# Side-chain swaps in a minibinder against a CENP-V/GFA domain-containing protein

An arginine on a loop marks the site studied on the target, a CENP-V/GFA domain-containing protein. The site also includes a tyrosine-bearing hydrophobic patch, exposed backbone groups and an acidic loop.

Target sequence: MDALYTGGCLCGALRYEARGQPLYMGHCYCADCRKASGSGFIPFMAFAAADLTFSAPSRTFTCVSARGTDAVRNSCPTCASLVFGGPVGETESHTIYAGSLDDPSLFRPTMAIFVQGRPDWAMIPEGLEVFEGLPE

Starting 78-residue minibinder: KKKKKKKKKKKKKKKSTKKERKYEKKKIRQFMKQLASIDNIPIKIYLADQFIEDNDLDDEDELALSYLLYKLKKKAKQ

In silico complex, binder last:
């Protein structure tokens, strides 16, 4: 396996290539991630922004996190698929949402964050380091 | 000390412009390079803690530095 991660939205209009190893992989259970995805959590892979290329502009939505940070979520302007976090050109890393992967077997999470907001039905896989909020 | 930081935090609570966010992106990149050149783990931890406290990070960068700090602290306990 080379260090190439490819993926994109449902319709194919918004795609990415990540060249290099991810910085970390995990599940985020916070309420904003639940509402933004419609799932119990967002599975994410972080990459340095310099390792990423995107095929097209995204549609962005910005909200303020519980910690007071701006949280930018990027979706496909055609099919609305939620694909990655962070404002392009304005952050040093991006979280790619792992459901967007062409090869989902490349996703190997090691941590669960913000589990304090986890509903009972949103399970945590065995073997993950568990954090109530950010890693600490 | 804390009063002065609270005044600066009030100004930092305002979200920066695109120009200011691009400047902060460059600061983070340079900080990460500086940190990589340091071998002393306790010094790395101190500097990362101070950087997180002193800067207005977006959500993505806050997660990245928080994870780095956690891994450094874990390594220091070994």
């Amino acid at each position: 396996m080379d260090a190439l991660y490819t993926g994109g939205c449902l319709c194919g209009a918004l795609r990415y290539e990540a060249r290099g190893q991810p910085l970390y992989m995990g599940h985020c259970y916070c309420a904003d991630c639940r509402k933004a995805s419609g799932s119990g959590f967002i599975p994410f892979m972080a990459f340095a922004a310099a390792d990423l290329t995107f095929s097209a502009p995204s549609r962005t939505f910005t909200c303020v996190s519980a910690r007071g940070t701006d949280a930018v979520r990027n979706s496909c302007p055609t099919c609305a698929s939620l694909v990655f976090g962070g404002p392009v050109g304005e952050t040093e890393s991006h979280t790619i949402y792992a459901g967007s992967l062409d090869d989902p077997s490349l996703f190997r999470p090691t941590m669960a964050i913000f589990v304090q907001g986890r509903p009972d039905w949103a399970m945590i896989p065995e073997g993950l380091e568990v954090f109530e909020g950010l890693p600490e | 000390k804390k009063k002065k930081k609270k005044k600066k935090k009030k100004k930092k609570k305002k979200k920066s412009t695109k120009k200011e966010r691009k400047y902060e992106k460059k600061k983070i990149r340079q900080f990460m390079k500086q940190l990589a050149s340091i071998d002393n783990i306790p010094i790395k931890i101190y500097l990362a803690d101070q950087f997180i406290e002193d800067n207005d990070l977006d959500d993505e960068d806050e997660l990245a530095l928080s994870y780095l700090l956690y891994k450094l602290k874990k390594k220091a306990k070994q």

All structures and binding effects described here were computed, not measured in a laboratory. Each mutant was made from the current lead, meaning the best design up to that point. Swapped residues belong to the binder, and their contact partners to the target.

## E60A, Y67N and Y70L

In helix 3, Glu60 had hydrogen-bonded to target Thr95, Tyr67 had rested on Tyr24, Met111 and Pro135, and Tyr70 had hydrogen-bonded to Glu129. The predicted binding call for these swaps was a large loss. No reliable bound arrangement emerged, possibly because polar anchoring and aromatic packing were removed together.

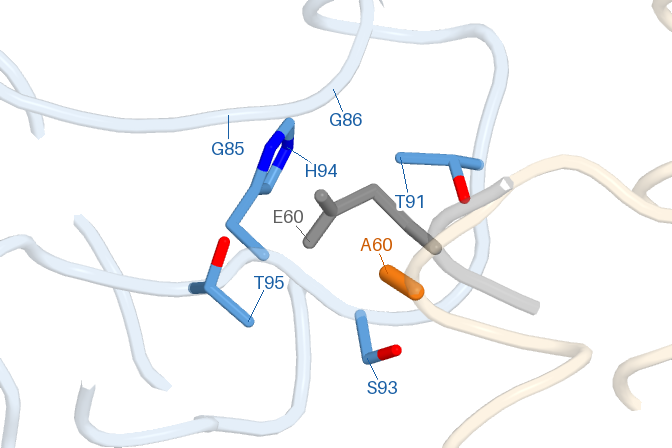
E60A overlaid on the earlier pose near target Gly85, Gly86 and Thr95, with the old side chain gray, the new one orange and target residues blue. Dashes in these pictures mark polar contacts in a single prediction; the discussion ignores those that don't recur across predictions.

## R21M, K25S and L57A

In helix 1, Arg21 had formed a salt bridge with target Glu90 and Lys25 had lain along Gly89 to Glu92, while loop residue Leu57 grazed Thr69. Following the swaps, the binder was predicted to bind far more weakly. It could not be placed with confidence, perhaps for lack of positive charge facing the acidic loop.

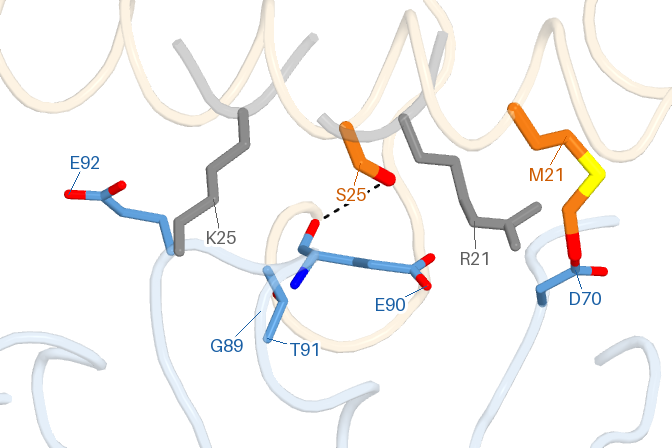
K25S and R21M near target Asp70, Glu90 and Glu92.

## D59T, D61K and S66L

In helix 3, Asp59 had paired with target Arg67, Asp61 had hydrogen-bonded to Thr91 and the Glu92 backbone, and Ser66 had touched Leu134. What these swaps produced was much weaker predicted binding. The docking became uncertain, plausibly because threonine cannot form a salt bridge and lysine cannot replace a hydrogen-bond acceptor.

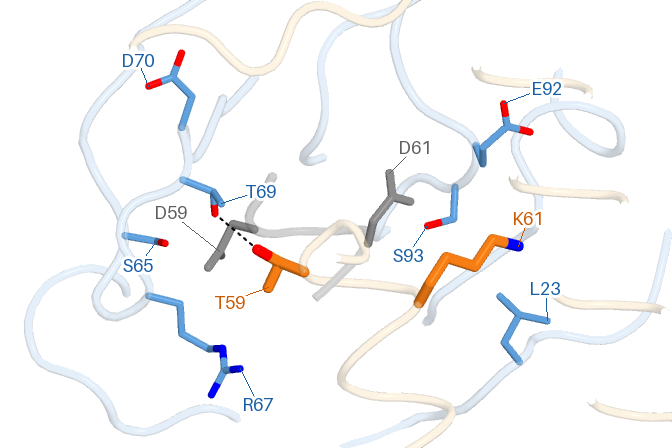
D59T and D61K near target Arg67, Thr69 and Glu92.

## D59G, E60R and K74A

Along helix 3, Asp59 had engaged target Arg67, Glu60 had bonded to Thr95, and Lys74 had paired with Glu129. Modelled binding with these swaps worsened sharply. No dependable complex resulted; a bulky cation may have been unable to occupy the glutamate's place, although the lost salt bridges could also have mattered.

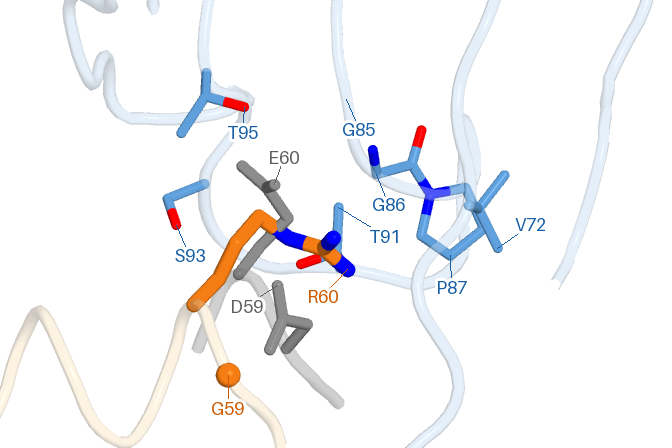
E60R and D59G near target Gly85, Gly86 and Thr95.

## K22F, E60D and Y70H

Lys22 in helix 1 had no stable partner, Glu60 had lain against target Gly85, Gly86 and Thr95, and Tyr70 against Glu129, Phe131, Pro135 and Glu136. This mutant was predicted to perform worse than the current lead. Asp60 added hydrogen bonds to target Gly86 and Ser93, and His70 kept most of the tyrosine's partners. The contacts did not explain the decline.

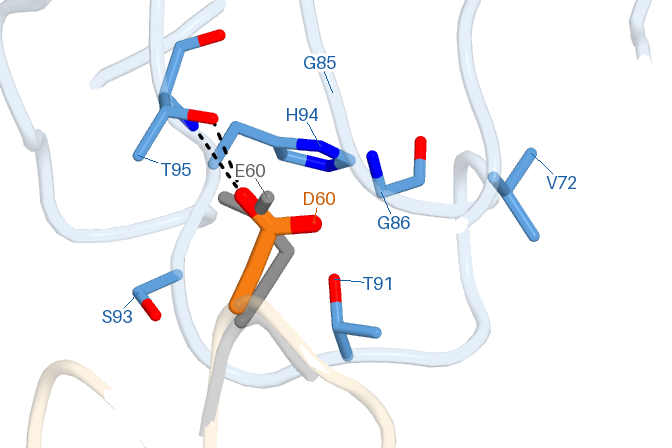
E60D near target Gly86, Ser93 and Thr95.

## K9R, S37A and E60D

Neither loop residue Lys9 nor Ser37 in helix 1 had a lasting contact, whereas Glu60 had bonded to the side chain and backbone of target Thr95. The computed binding call was a large gain, and all three swaps were carried forward.

Asp60 kept the Thr95 bonds, added one to the Gly86 backbone, and bonded to Ser93 through its own backbone. Binder Lys11 also reached target Ala66, and binder Lys12 met Gly68 and Thr69. The shorter acid may have seated the helix more closely, but E60D had also appeared in the preceding, poorer mutant, so the accompanying swaps evidently mattered.

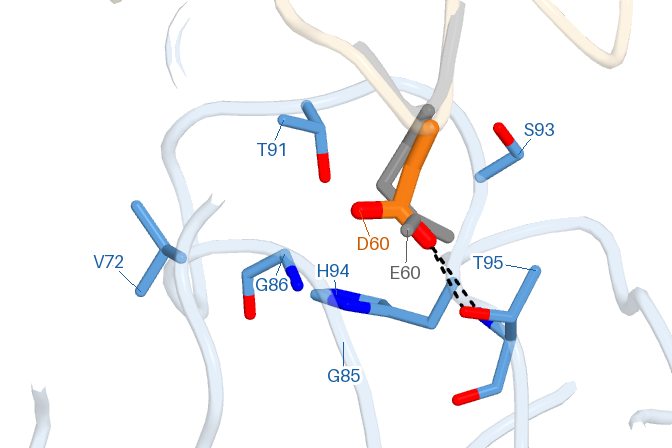
E60D beside target Gly85, Gly86, Ser93 and Thr95.

## K10A, I38T and E62D

Loop residues Lys10 and Ile38 had no regular partners, while Glu62 in helix 3 had paired with target Arg67 and touched Thr69 and Leu134. Following these swaps, the binder was expected to bind much more weakly. Asp62 retained the salt bridge but lost Leu134, and the recently gained contacts of binder Lys11 and Lys12 disappeared. Reach may therefore matter alongside charge at position 62, though E62D was not tested alone.

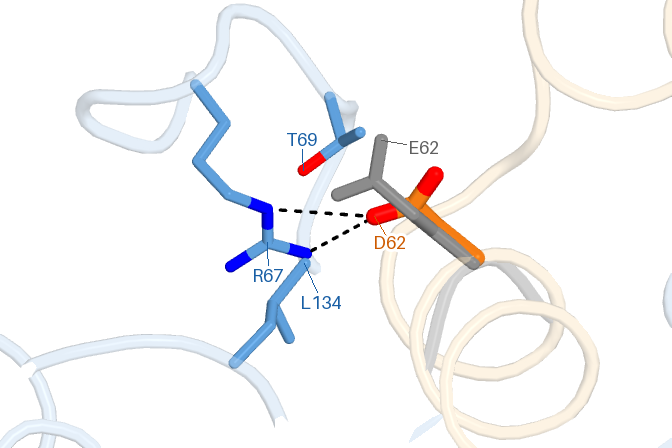
E62D near target Arg67, Thr69 and Leu134.

## D61S, E62R and A64P

Asp61 had hydrogen-bonded to target Glu92 and Ser93, Glu62 had paired with Arg67, and the Ala64 backbone had bonded to Tyr24. What the swaps produced was far weaker computed binding. No credible placement was found. Arginine probably repelled target Arg67, and proline lacks the backbone hydrogen that alanine can donate.

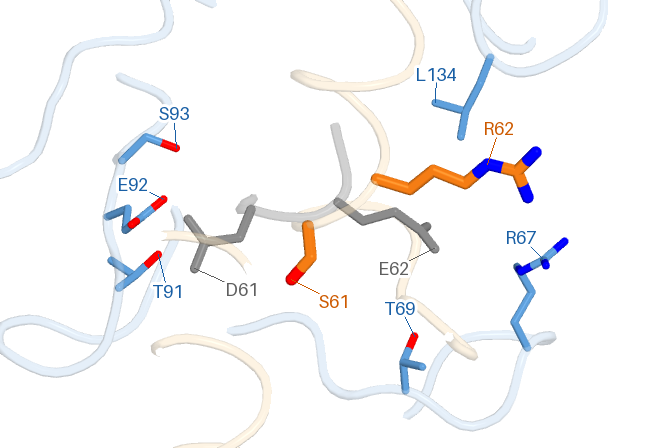
E62R and D61S near target Arg67, Glu92 and Ser93.

## E62L, Y67R and Y70F

Glu62 had bridged to target Arg67, Tyr67 had covered Tyr24, Met111 and Pro135, and Tyr70 had bonded to Glu129. Predicted binding with these swaps worsened greatly. The binder adopted a different pose, in which none of the new residues held a steady contact. Losing the salt bridge while bringing charge to a hydrophobic patch may have disfavored the original fit.

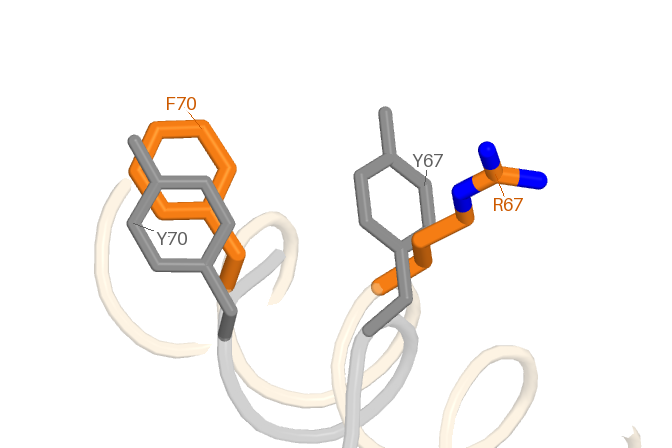
Y70F and Y67R, with the earlier binder overlaid on the mutant's pose.

## D59Y, L63W and Y70N

Asp59 had engaged target Arg67 and Thr69, Leu63 had nestled among Tyr24, Phe44, Ile113, Leu134 and Pro135, and Tyr70 had lain over Phe131 and its neighbors. The mutant performed far worse than the current lead in the predictions. Its position was unresolved; tryptophan may have overfilled the leucine's space, compounding the loss of an acid and an aromatic ring.

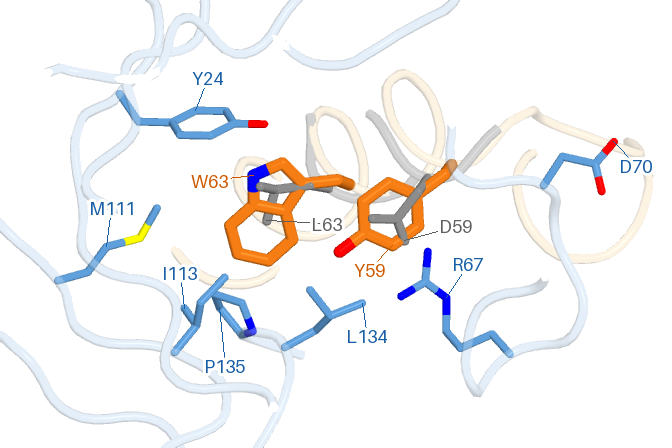
L63W and D59Y near target Tyr24, Arg67, Ile113 and Leu134.

## K22Y, D61Y and E62D

In the current lead, Lys22 had touched target Glu90, Asp61 had bonded to Glu92 and Ser93, and Glu62 had spanned Arg67 and Leu134. The modelled binding call was a large loss. No trustworthy structure emerged. Tyrosine may have been too bulky for the polar niche of Asp61, and E62D again shortened the neighboring acid.

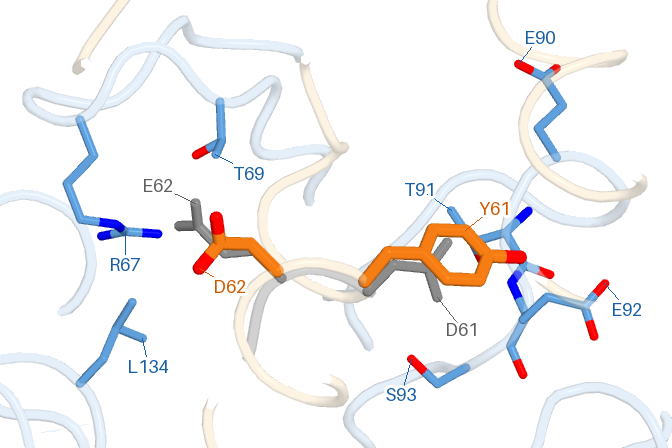
D61Y and E62D overlaid on the earlier pose near target Arg67, Glu92 and Ser93.

## K13G, K14H and D58T

Among these loop residues, Lys13 had brushed target Val64, Lys14 had skimmed Val64 and Asp70, and Asp58 had rested on Thr91. Following the swaps, the binder was predicted to bind more strongly, and this mutant became the current lead.

Thr58 hydrogen-bonded to target Thr91 and added packing against Pro87, while Gly13 and His14 remained marginal. Binder Arg21, Asp60 and Asp61 gained interactions with Pro87, His94 and Thr91, respectively, although binder Lys12 lost contacts. Threonine's hydroxyl and methyl groups plausibly suited this acidic loop better than a negative charge, but its contribution was not isolated.

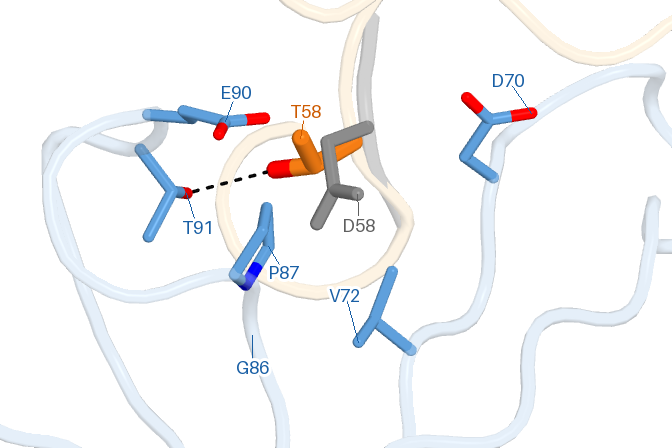
D58T near target Pro87, Glu90 and Thr91.

## L57E, D59E and D60Y

Leu57 had lightly touched target Thr69 and Asp70, Asp59 had paired with Arg67, and Asp60 had bonded to Gly86, Ser93 and Thr95. What these swaps produced was much weaker modelled binding. The complex was poorly defined, perhaps because tyrosine could not reproduce the compact hydrogen bonding of Asp60 and the longer acid at 59 fitted less well.

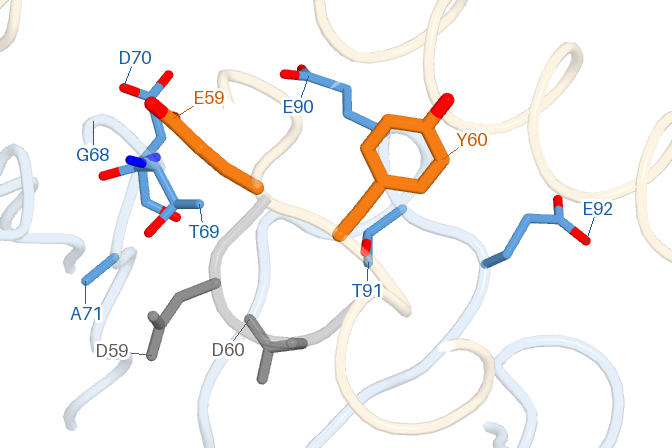
D60Y and D59E overlaid on the earlier pose near target Thr69, Asp70 and Thr91.

## K18H, K25F and D61T

In helix 1, Lys18 had touched target Glu90 and Lys25 had paired with Glu92, while Asp61 in helix 3 bonded along Thr91 to Ser93. Computed binding with these swaps worsened markedly. His18 hydrogen-bonded to Glu90, Phe25 kept the packing without the salt bridge, and Thr61 only grazed Thr91. Packing apparently could not make up for the lost polar interactions.

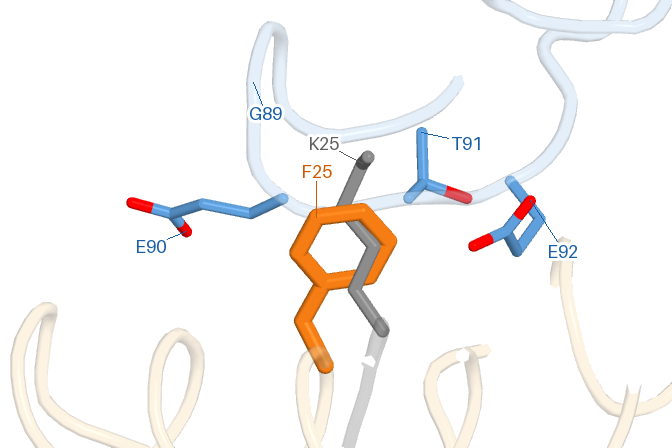
K25F beside target Gly89, Glu90, Thr91 and Glu92.

## R29N, E62R and A64S

Arg29 in helix 1 had paired with target Glu92, Glu62 had paired with Arg67, and Ala64 had sat against Tyr24. This mutant was predicted to perform far worse than the current lead. Asn29 and Arg62 still touched the target, but both salt bridges were gone. Their loss likely outweighed the new hydrogen bonds from Ser64 to target Tyr24 and Ser93.

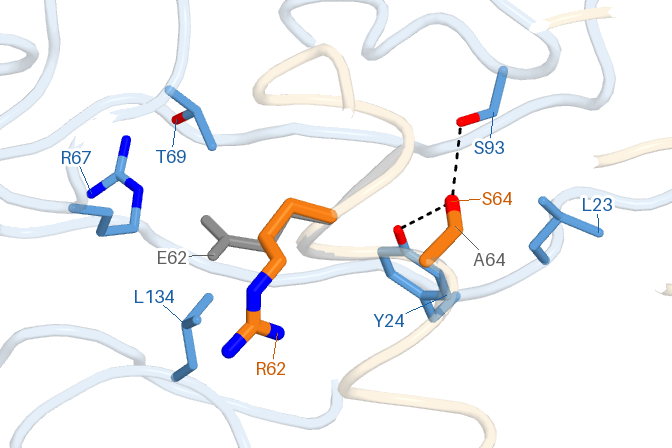
E62R and A64S near target Tyr24, Arg67 and Ser93.

## R21K, D59N and D61N

Arg21 had bridged target Asp70 and Glu90, Asp59 had paired with Arg67, and Asp61 had bonded along Thr91 to Ser93. The predicted binding call was a large loss. No convincing pose remained. Since asparagine nearly matches aspartate in shape, charge may have been important, though lysine's shorter reach could also have contributed.

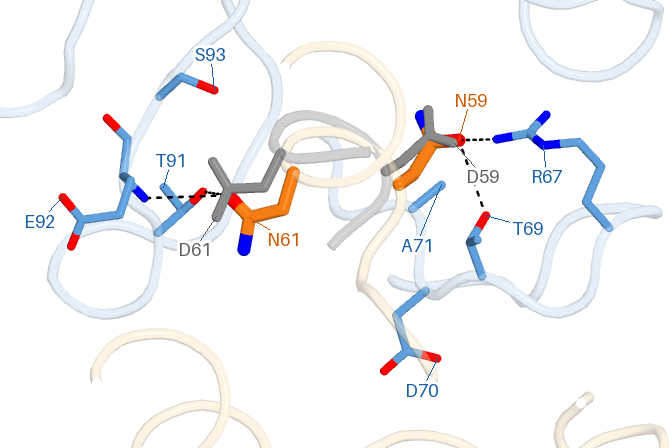
D59N and D61N near target Arg67, Thr69, Thr91 and Ser93.

## The resulting design and the target's preferences

The best design carried K9R, K13G, K14H, S37A, D58T and E60D. It was predicted to bind far better than the starting minibinder, through a confidently modelled interface.

Final sequence: KKKKKKKKRKKKGHKSTKKERKYEKKKIRQFMKQLAAIDNIPIKIYLADQFIEDNDLTDDDELALSYLLYKLKKKAKQ

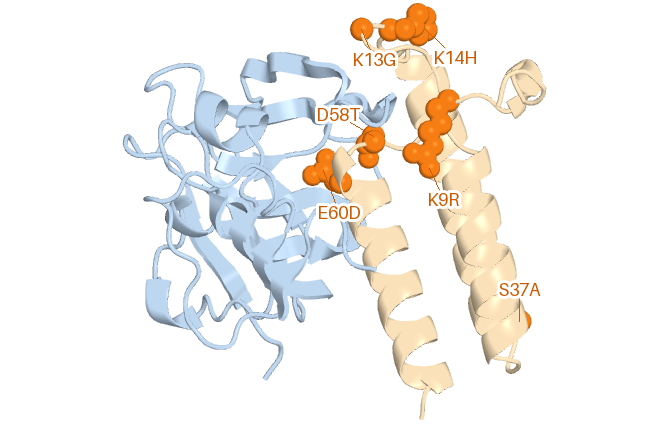
The whole final complex, with the target pale blue, the binder pale orange and side chains that differ from the start as orange spheres.

The predictions favored an acidic start to binder helix 3: Asp59 and Glu62 for target Arg67, and Asp60 and Asp61 for the polar groups around target Gly86 and Thr91 to Thr95. Further along, they favored Leu63, a small Ala64 and aromatic Tyr67 against the patch around target Tyr24, with binder Tyr70 reaching Glu129 and Phe131. The target's acidic loop was best matched by neutral Thr58 and cationic Arg21, Lys25 and Arg29.

Because swaps always came in groups, these preferences are inferences. The predictions disfavored mutants that neutralized or reversed the helix 3 acids, shortened Glu62, placed large aromatics at positions 59 to 61 or 63, replaced the interface tyrosines, or removed positive charge facing target Glu90 and Glu92.